A surface studded with charged side chains is awkward to bind, because water already suits it well. The site considered here, on a CATRA-Associated Small Protein domain-containing protein from Streptomyces, mixes acidic and basic groups on helices with a loop rich in arginine and proline. A binder has to find carbon to bury without leaving polar groups short of partners.

The target sequence: MPYDDEEIRQEAVELLSAIHTWRLTSEGWSEVERHLDALSAAAKKNDPIEVKRATNRLEDAVATWRTPPPRSLSDDRPEPTTAPPPVLERKGVVVHELGSRDDSAPDRPDER

The starting minibinder, 63 residues with two helices: SNYPPQESAEMISFLRYNISLVEDALRKIEAGEESEEWRAELEEFLEKYQSTLRRLERERAAA

Backbone model:
């Protein structure tokens, strides 16, 4: 296995498989959406370096925007939520794109 | 650089804020003012926040 393309894509899919366990602030979900878009673009280009980069940024966003345990330590704490429905829909699309290797960028003008 | 500067600054600011909250909670536990029930979870958050913050600060300084 000289190349890690499959492994890099699998790492991204594996990370996203846990999305329903994340509890993030609204800012966190905004960042997740941004990184899902980057991941989608990288997958469509078959660019494993960019897939890895977007996956790492997604991990950082999750680690950053998680809130502390349920204790109220300050009245200013943002309230965390589970993944909004639009994020879950986007995640499903991105997982599909990560599993599609051939013709993921249809430049062809006509049917085949 | 791995992040746009504005995005990195927002993450760093949030991490510092939450580190402060967790440290205050841990100090209260040490003083006997709060239940120890959440100590281990708070220490996990603190470690993860601090690890992430150190990495982001290094990347920002190198950019």
């Amino acid at each position: 296995m000289p190349y890690d393309d499959e492994e890099i894509r699998q790492e991204a899919v594996e990370l996203l498989s846990a999305i329903h366990t994340w509890r993030l602030t609204s800012e966190g979900w905004s960042e997740v959406e941004r990184h899902l878009d980057a991941l989608s673009a990288a997958a469509k280009k078959n660019d494993p370096i960019e897939v890895k980069r977007a996956t790492n940024r997604l991990e950082d966003a999750v680690a950053t925007w998680r809130t502390p345990p349920p204790r109220s330590l300050s009245d200013d704490r943002p309230e965390p939520t589970t993944a909004p429905p639009p994020v879950l829909e986007r995640k499903g699309v991105v997982v599909h794109e990560l599993g599609s290797r051939d013709d993921s960028a249809p430049d062809r003008p006509d049917e085949r | 650089s791995n992040y746009p500067p504005q995005e990195s600054a927002e993450m760093i600011s949030f991490l510092r804020y939450n580190i402060s909250l967790v440290e205050d909670a841990l100090r209260k536990i040490e003083a006997g003012e709060e239940s120890e029930e959440w100590r281990a979870e708070l220490e996990e958050f603190l470690e993860k926040y601090q690890s992430t913050l150190r990495r982001l600060e290094r990347e920002r300084a190198a950019a």

All structures and outcomes below are computed predictions, untested by experiment. Each design was made from the best one so far, the parent, and compared with it.

The first design was V22L/Y49N/L56K. The binder's Tyr49 had hydrogen-bonded to the backbone of target Arg66, while Val22 grazed target Pro68 and Leu73, and Leu56 grazed target Thr64. This variant was predicted to bind less tightly than the parent. It could not be placed reliably on the target. Asparagine may be too short to keep the hydrogen bond, but any of the swaps could be responsible.

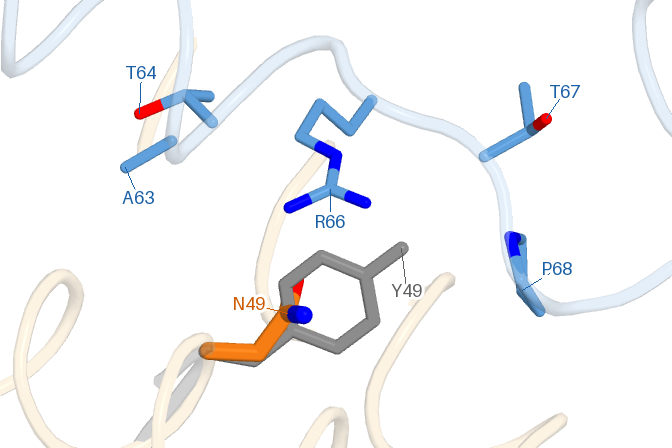
Y49N overlaid on the parent's pose near target Arg66, Thr67 and Pro68, with the old side chain gray, the new one orange and target residues blue. These views use one predicted model apiece and draw its polar contacts as dashes; the text goes by what most predictions agree on, which may be fewer bonds.

E7D shortened a glutamate on the binder's first helix that sat near the like-charged target Glu31. The swap rendered the binder less potent in the prediction, with no dependable binding position. Aspartate keeps the negative charge and favors helices less, so it may have cost stability without easing the repulsion.

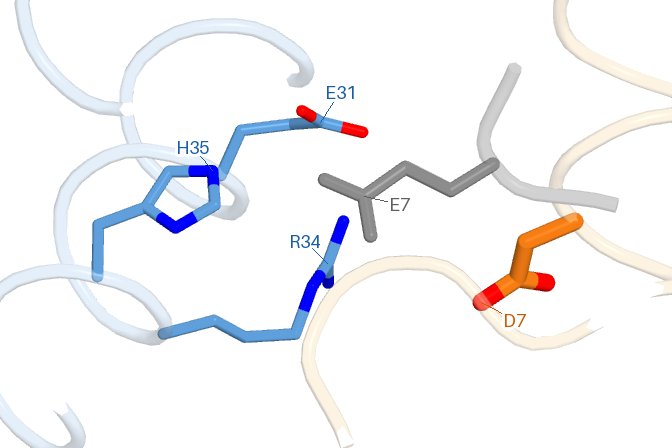
E7D beside target Glu31, Arg34 and His35.

V22L/A25I/R55A enlarged two binder residues that brushed target Leu73, and removed the salt bridge from binder Arg55 to target Asp60. The predicted effect on binding was negative. The complex became uncertain, leaving both the lost charge pair and crowding near the target's loop as possible causes.

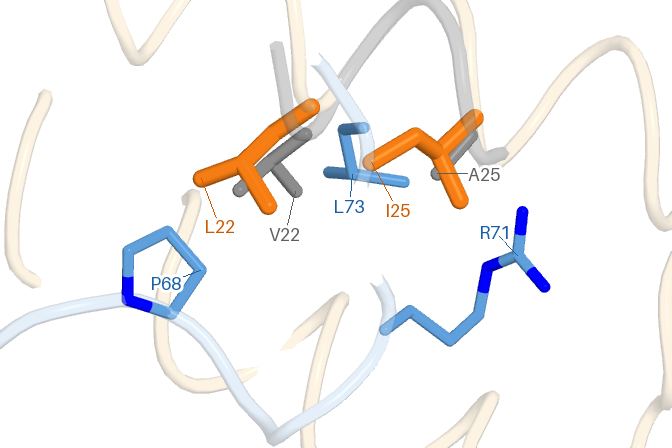
A25I and V22L overlaid on the parent's pose near target Pro68, Arg71 and Leu73.

In M11L/E34D/T52L, the most engaged binder residue was Met11, which lay against target Asp60, Thr64 and Trp65. The binder's Glu34, in a loop, had no regular partner, and its Thr52 skimmed target Ala63 and Thr64. The variant was predicted to bind less tightly, and no trustworthy structure emerged to separate the swaps.

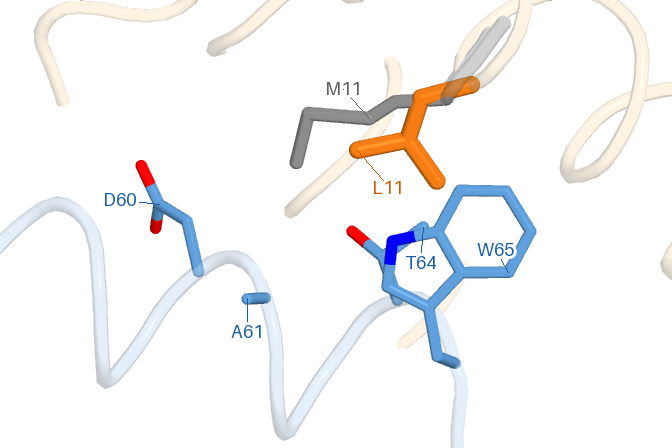
M11L overlaid on the parent's pose near target Asp60, Thr64 and Trp65.

L15H replaced a first-helix leucine resting on target Thr64. It made the binder less potent in the prediction and left its placement unclear. A polar, rigid imidazole is probably a poorer neighbor than leucine for threonine's methyl group.

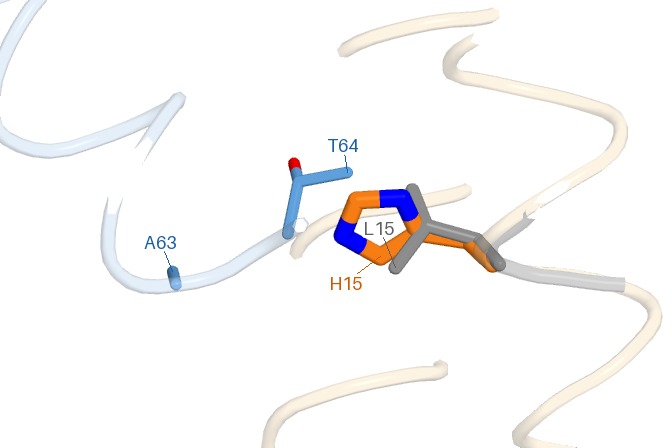
L15H overlaid on the parent's pose beside target Ala63 and Thr64.

M11L then appeared alone, changing only the binder's contact with target Asp60, Thor64 and Trp65. Its computed effect on binding was negative, again without a settled complex. Both side chains are hydrophobic, so shape seems to matter: branched leucine may not reach where slender, flexible methionine does.

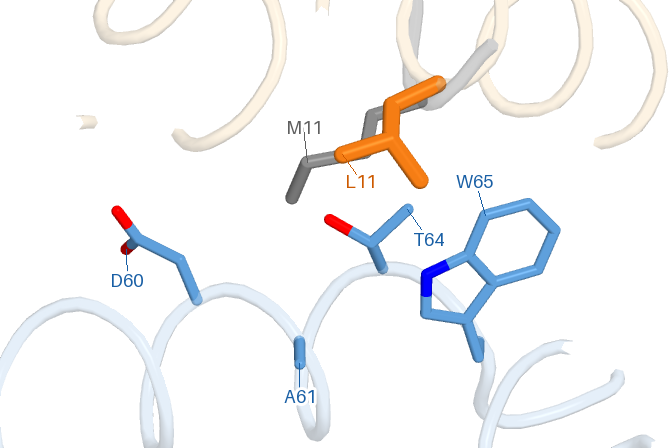
M11L overlaid on the parent's pose among target Asp60, Ala61, Thor64 and Trp65.

Y3Q/Y17R/E34Y replaced the binder's Tyr3, which leaned on target Arg57 and Asp60 and hydrogen-bonded to the latter. Binder Tyr17 only grazed target Asp76 and Arg77, and Glu34 had no steady partner. Predicted binding was weaker, with no clear docking arrangement. Losing the Tyr3 ring is a plausible cause, though it was never tested alone.

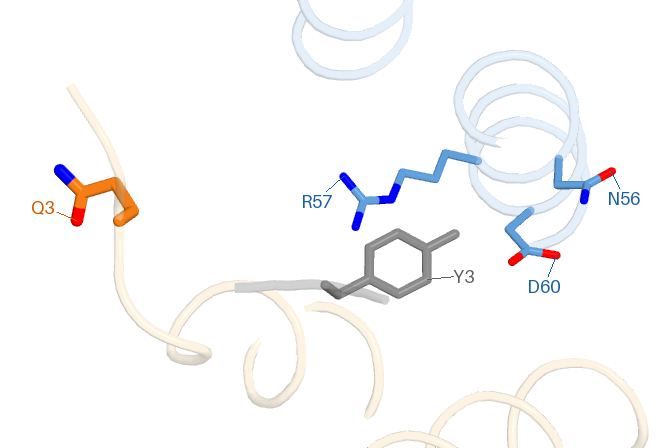
Y3Q overlaid on the parent's pose near target Asn56, Arg57 and Asp60.

M11S put a small polar residue where methionine had covered target Asp60, Thor64 and Trp65. It lowered the binder's predicted potency, and the new contacts could not be established. Serine presumably leaves that surface uncovered, consistent with a need for methionine's reach.

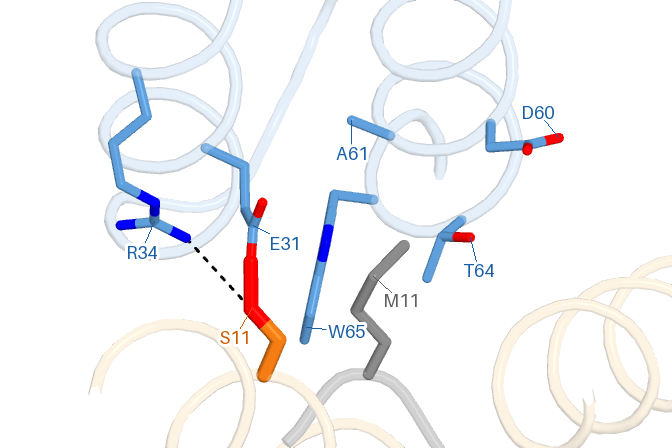
M11S with target Glu31, Arg34, Asp60, Thor64 and Trp65.

S1D/F45S/R55L changed the binder's Ser1, which brushed target Arg57; its Phe45, which lay along the target loop from Arg66 to Pro69; and its Arg55, paired with target Asp60. The modelled effect on binding was negative, and the position was unresolved. Removing an aromatic contact and a salt bridge together was probably costly, in unknown proportions.

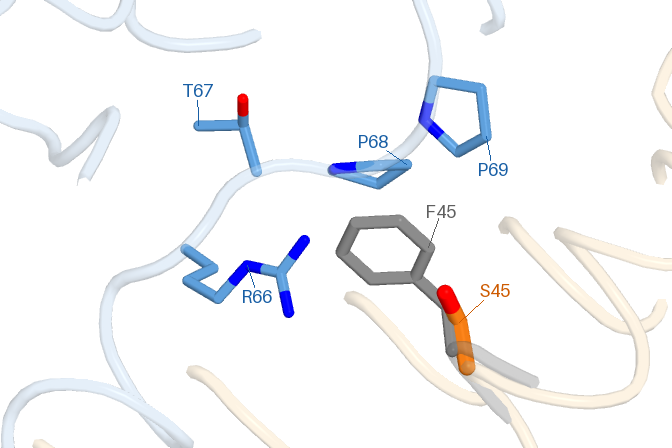
F45S overlaid on the parent's pose along target Arg66 to Pro69.

M11L/E34N/F45Y revisited the methionine beside target Trp65, neutralized the binder's unengaged Glu34, and added a hydroxyl to the ring on the target loop. The variant was expected to bind less tightly and gave no reliable complex. Since M11L had already fared worse alone, this says little about tyrosine at position 45.

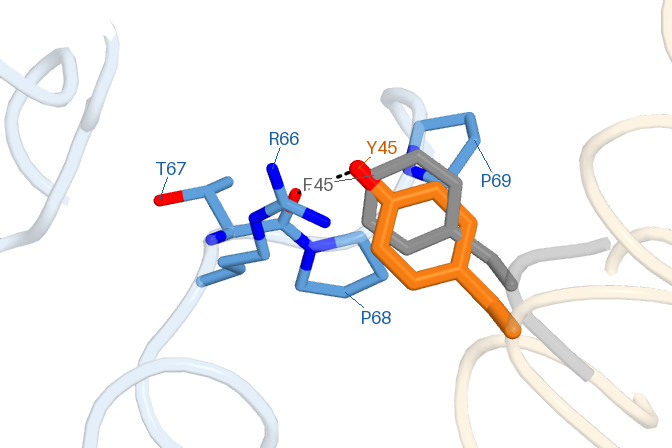
F45Y beside target Arg66, Thr67, Pro68 and Pro69.

L21Y, still made from the starting binder, replaced a first-helix leucine touching target Leu73 and Arg77. It rendered the binder far more potent in the prediction, and this design became the parent. Tyr21 nestled against target Pro68, Arg71, Asp75 and Arg77 and hydrogen-bonded to Asp75, while binder Glu41 lost contact with target Pro69. Tyrosine likely suits this loop by offering a flat face to proline and arginine, plus a hydroxyl for the aspartate.

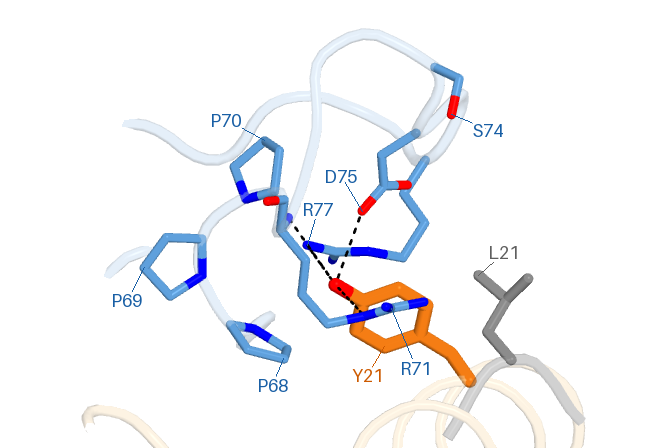
L21Y among target Pro68, Arg71, Asp75 and Arg77.

M11W/L42M/F45D came next. In this parent, binder Met11 touched target Asp60 and Thr64, Leu42 touched target Pro68, and Phe45 covered target Arg66 to Pro68. The predicted effect on binding was strongly negative. Trp11 spread farther, reaching target Glu31 and His35, and Asp45 formed a salt bridge with target Arg66. However, Met42 only skimmed the loop, and binder Lys48 left target Ala63 and sat near the like-charged Arg66. The new contacts may not have repaid the lost loop packing, or tryptophan may have been too bulky.

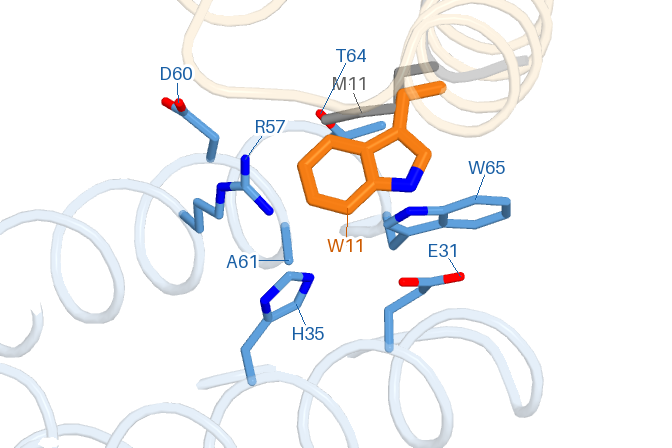
M11W with target Glu31, His35, Asp60, Thor64 and Trp65.

Y21L/K48D/T52L took the tyrosine back out of its seat on the target loop and changed two second-helix residues, Lys48 and Thr52, that rested on target Ala63. This variant was predicted to bind more tightly, and all three swaps were carried forward. Leu21 kept only target Arg77, Asp48 had no consistent partner, and Leu52 covered target Asp60, Ala63 and Thr64. Binder Asn18 also gained a hydrogen bond to the backbone of target Arg66.

With Leu21 restored, only K48D/T52L separated this design from the start, so that pair accounted for its advantage over the starting binder. Leucine may bury more surface, and aspartate may suit the arginine-rich surroundings, but their shares were not separated.

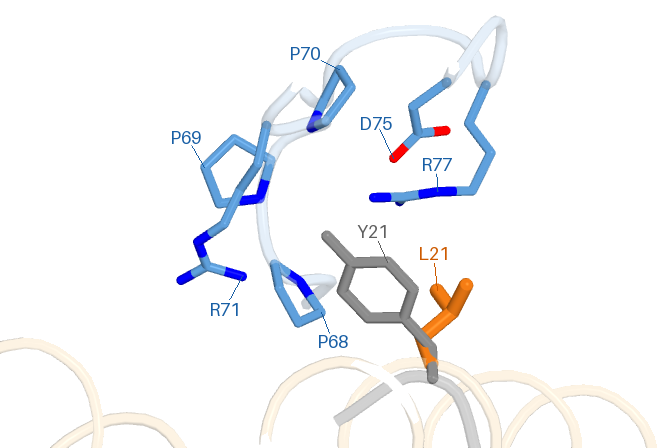
Y21L among target Pro68, Arg71, Asp75 and Arg77.

F14R exchanged a first-helix ring lying on target Thr64 and Trp65 for a long, charged side chain. Its computed effect on binding was positive, making this the new parent. Arg14 touched the same residues, and binder Val22 now pressed against target Pro68. Arginine may preserve the packing with its carbon chain while its tip stays hydrated, although the contacts do not clearly explain the gain.

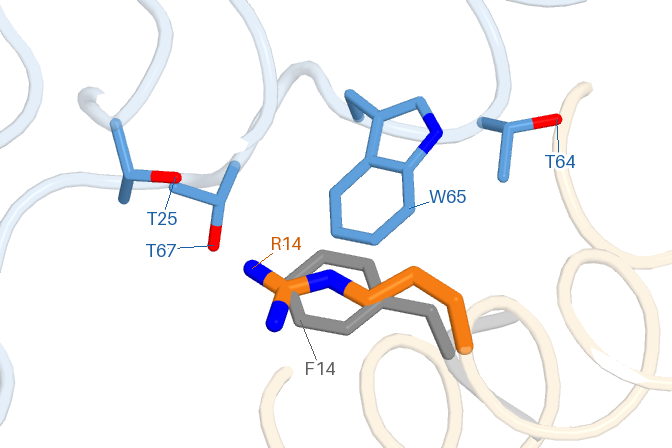
F14R near target Thr25, Thr64, Trp65 and Thr67.

L52F enlarged the binder leucine sitting on target Asp60 and Ala63. The variant was predicted to bind less tightly than the parent. Phe52 reached target Thr64 as well, but binder Met11 lost target Asp60, and binder Leu15 lost Thr64. The larger ring seems to have gained its contact at its neighbors' expense.

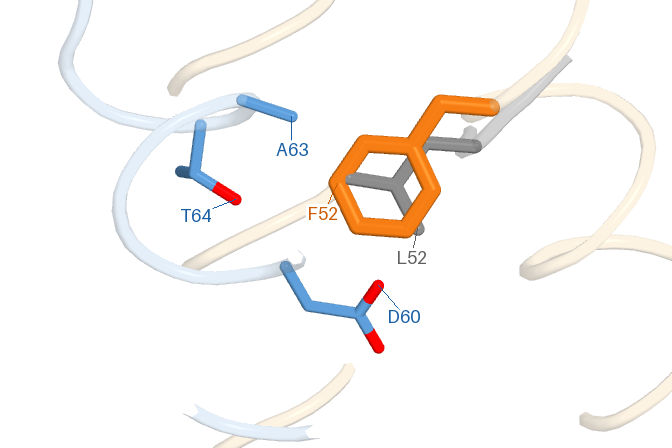
L52F against target Asp60, Ala63 and Thr64.

N2W/F45V/L52R changed the binder's Asn2, linked to target Arg57 by a backbone hydrogen bond, along with Phe45 on the target loop and Leu52 on target Asp60 and Ala63. The swaps rendered the binder far less potent in the prediction, with no credible placement. Shrinking one hydrophobic contact while charging another could explain this, though no single swap can be blamed.

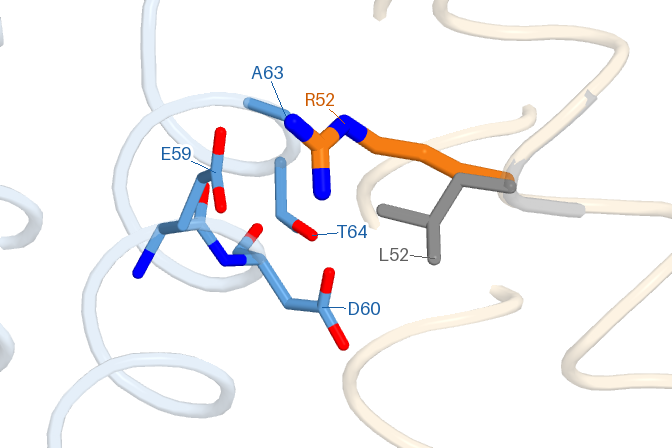
L52R overlaid on the parent's pose near target Glu59, Asp60, Ala63 and Thr64.

W38R replaced a second-helix tryptophan lying against target Arg71. The predicted effect on binding was neutral, and the parent was kept. Arg38 instead touched target Pro69 and hydrogen-bonded to its backbone, apparently trading one interaction for another of similar worth.

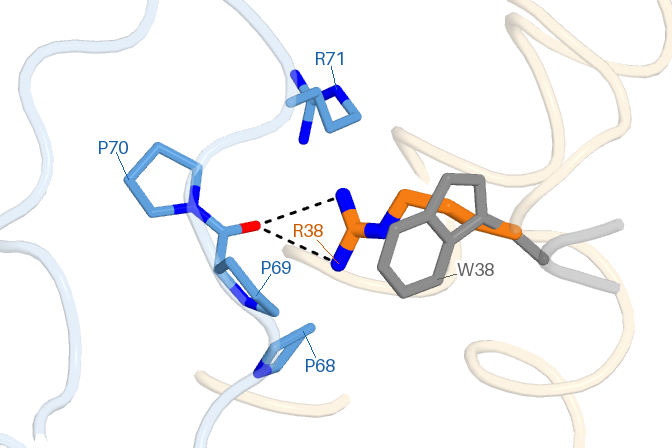
W38R beside target Pro68, Pro69, Pro70 and Arg71.

L15G removed the binder side chain resting on target Thr64. This variant was predicted to bind far less tightly. Gly15 made no lasting contact, and binder Val22 lost target Pro68. As with histidine, the loss of nonpolar packing probably mattered, and glycine may also have loosened the helix.

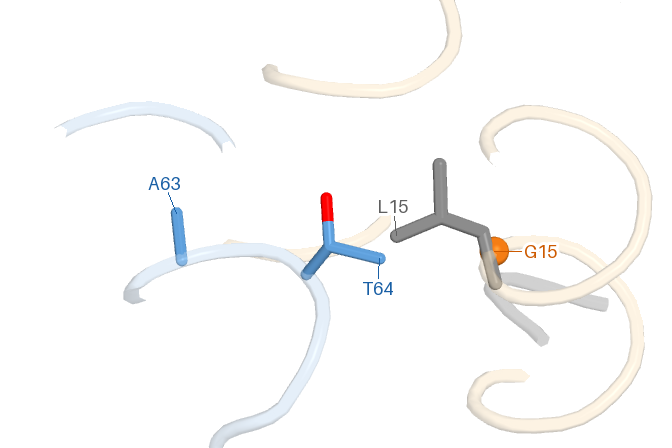
L15G beside target Ala63 and Thr64.

N18D charged a first-helix asparagine that, in this parent, hydrogen-bonded to the backbone of target Thr64. It left the binder far less potent in the prediction. Asp18 formed a salt bridge with target Arg77, but binder Arg14 now lay near that same positive charge. Binder Leu42 lost target Pro68, Trp38 shifted from target Arg71 to Pro69, and Leu21 picked up target Ser74. Aspartate lacks asparagine's hydrogen-bond donor, so it probably gave up the backbone link and disturbed the loop's fit.

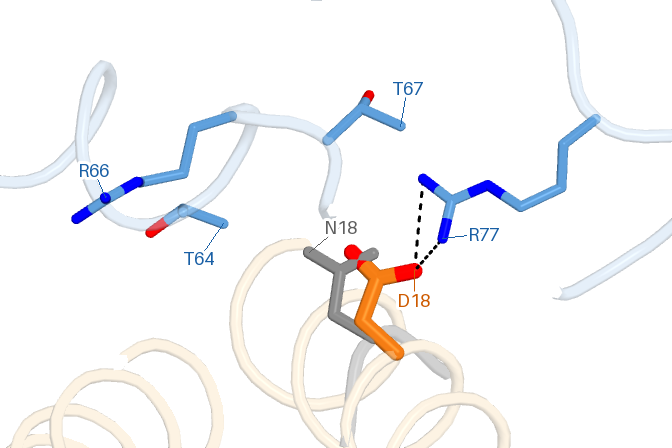
N18D with target Thr64, Arg66, Thr67 and Arg77.

The best design overall carried F14R/K48D/T52L and was predicted to bind far better than the start. Its confidently modelled interface included salt bridges from binder Asp48 to target Arg66 and from binder Glu7 to target Arg34.

Its sequence: SNYPPQESAEMISRLRYNISLVEDALRKIEAGEESEEWRAELEEFLEDYQSLLRRLERERAAA

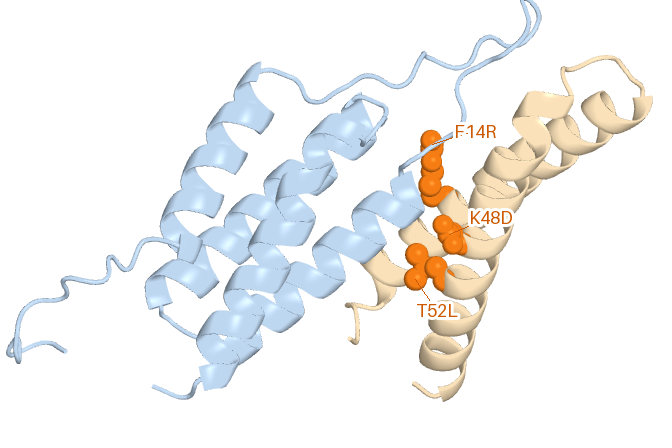
The whole final complex, with the target pale blue, the binder pale orange and the F14R/K48D/T52L side chains as orange spheres.

The predictions favor well-fitted nonpolar side chains over the target helix from Asp60 to Thr64: methionine at binder position 11 and leucines at 15 and 52, with arginine preferred to phenylalanine at 14. Along the target loop, the favored binder sets Val22, Leu42 and Phe45 around target Pro68. Tyrosine at binder position 21 helped greatly, but was never combined with the final swaps, and position 38 accepted tryptophan or arginine.

Around this packing, the favored design keeps binder Asn18 and Tyr49 bonded to the target backbone, Tyr3 and Arg55 paired with target Asp60, and Asp48 facing target Arg66. The predictions argue against shortening binder Glu7 or Met11, putting histidine or glycine at 15, placing aspartate at 18, or enlarging 52 to phenylalanine. Designs that replaced Phe45 also fared worse, though always with other swaps aboard. An added contact or salt bridge was a poor bargain when existing packing was lost along with it.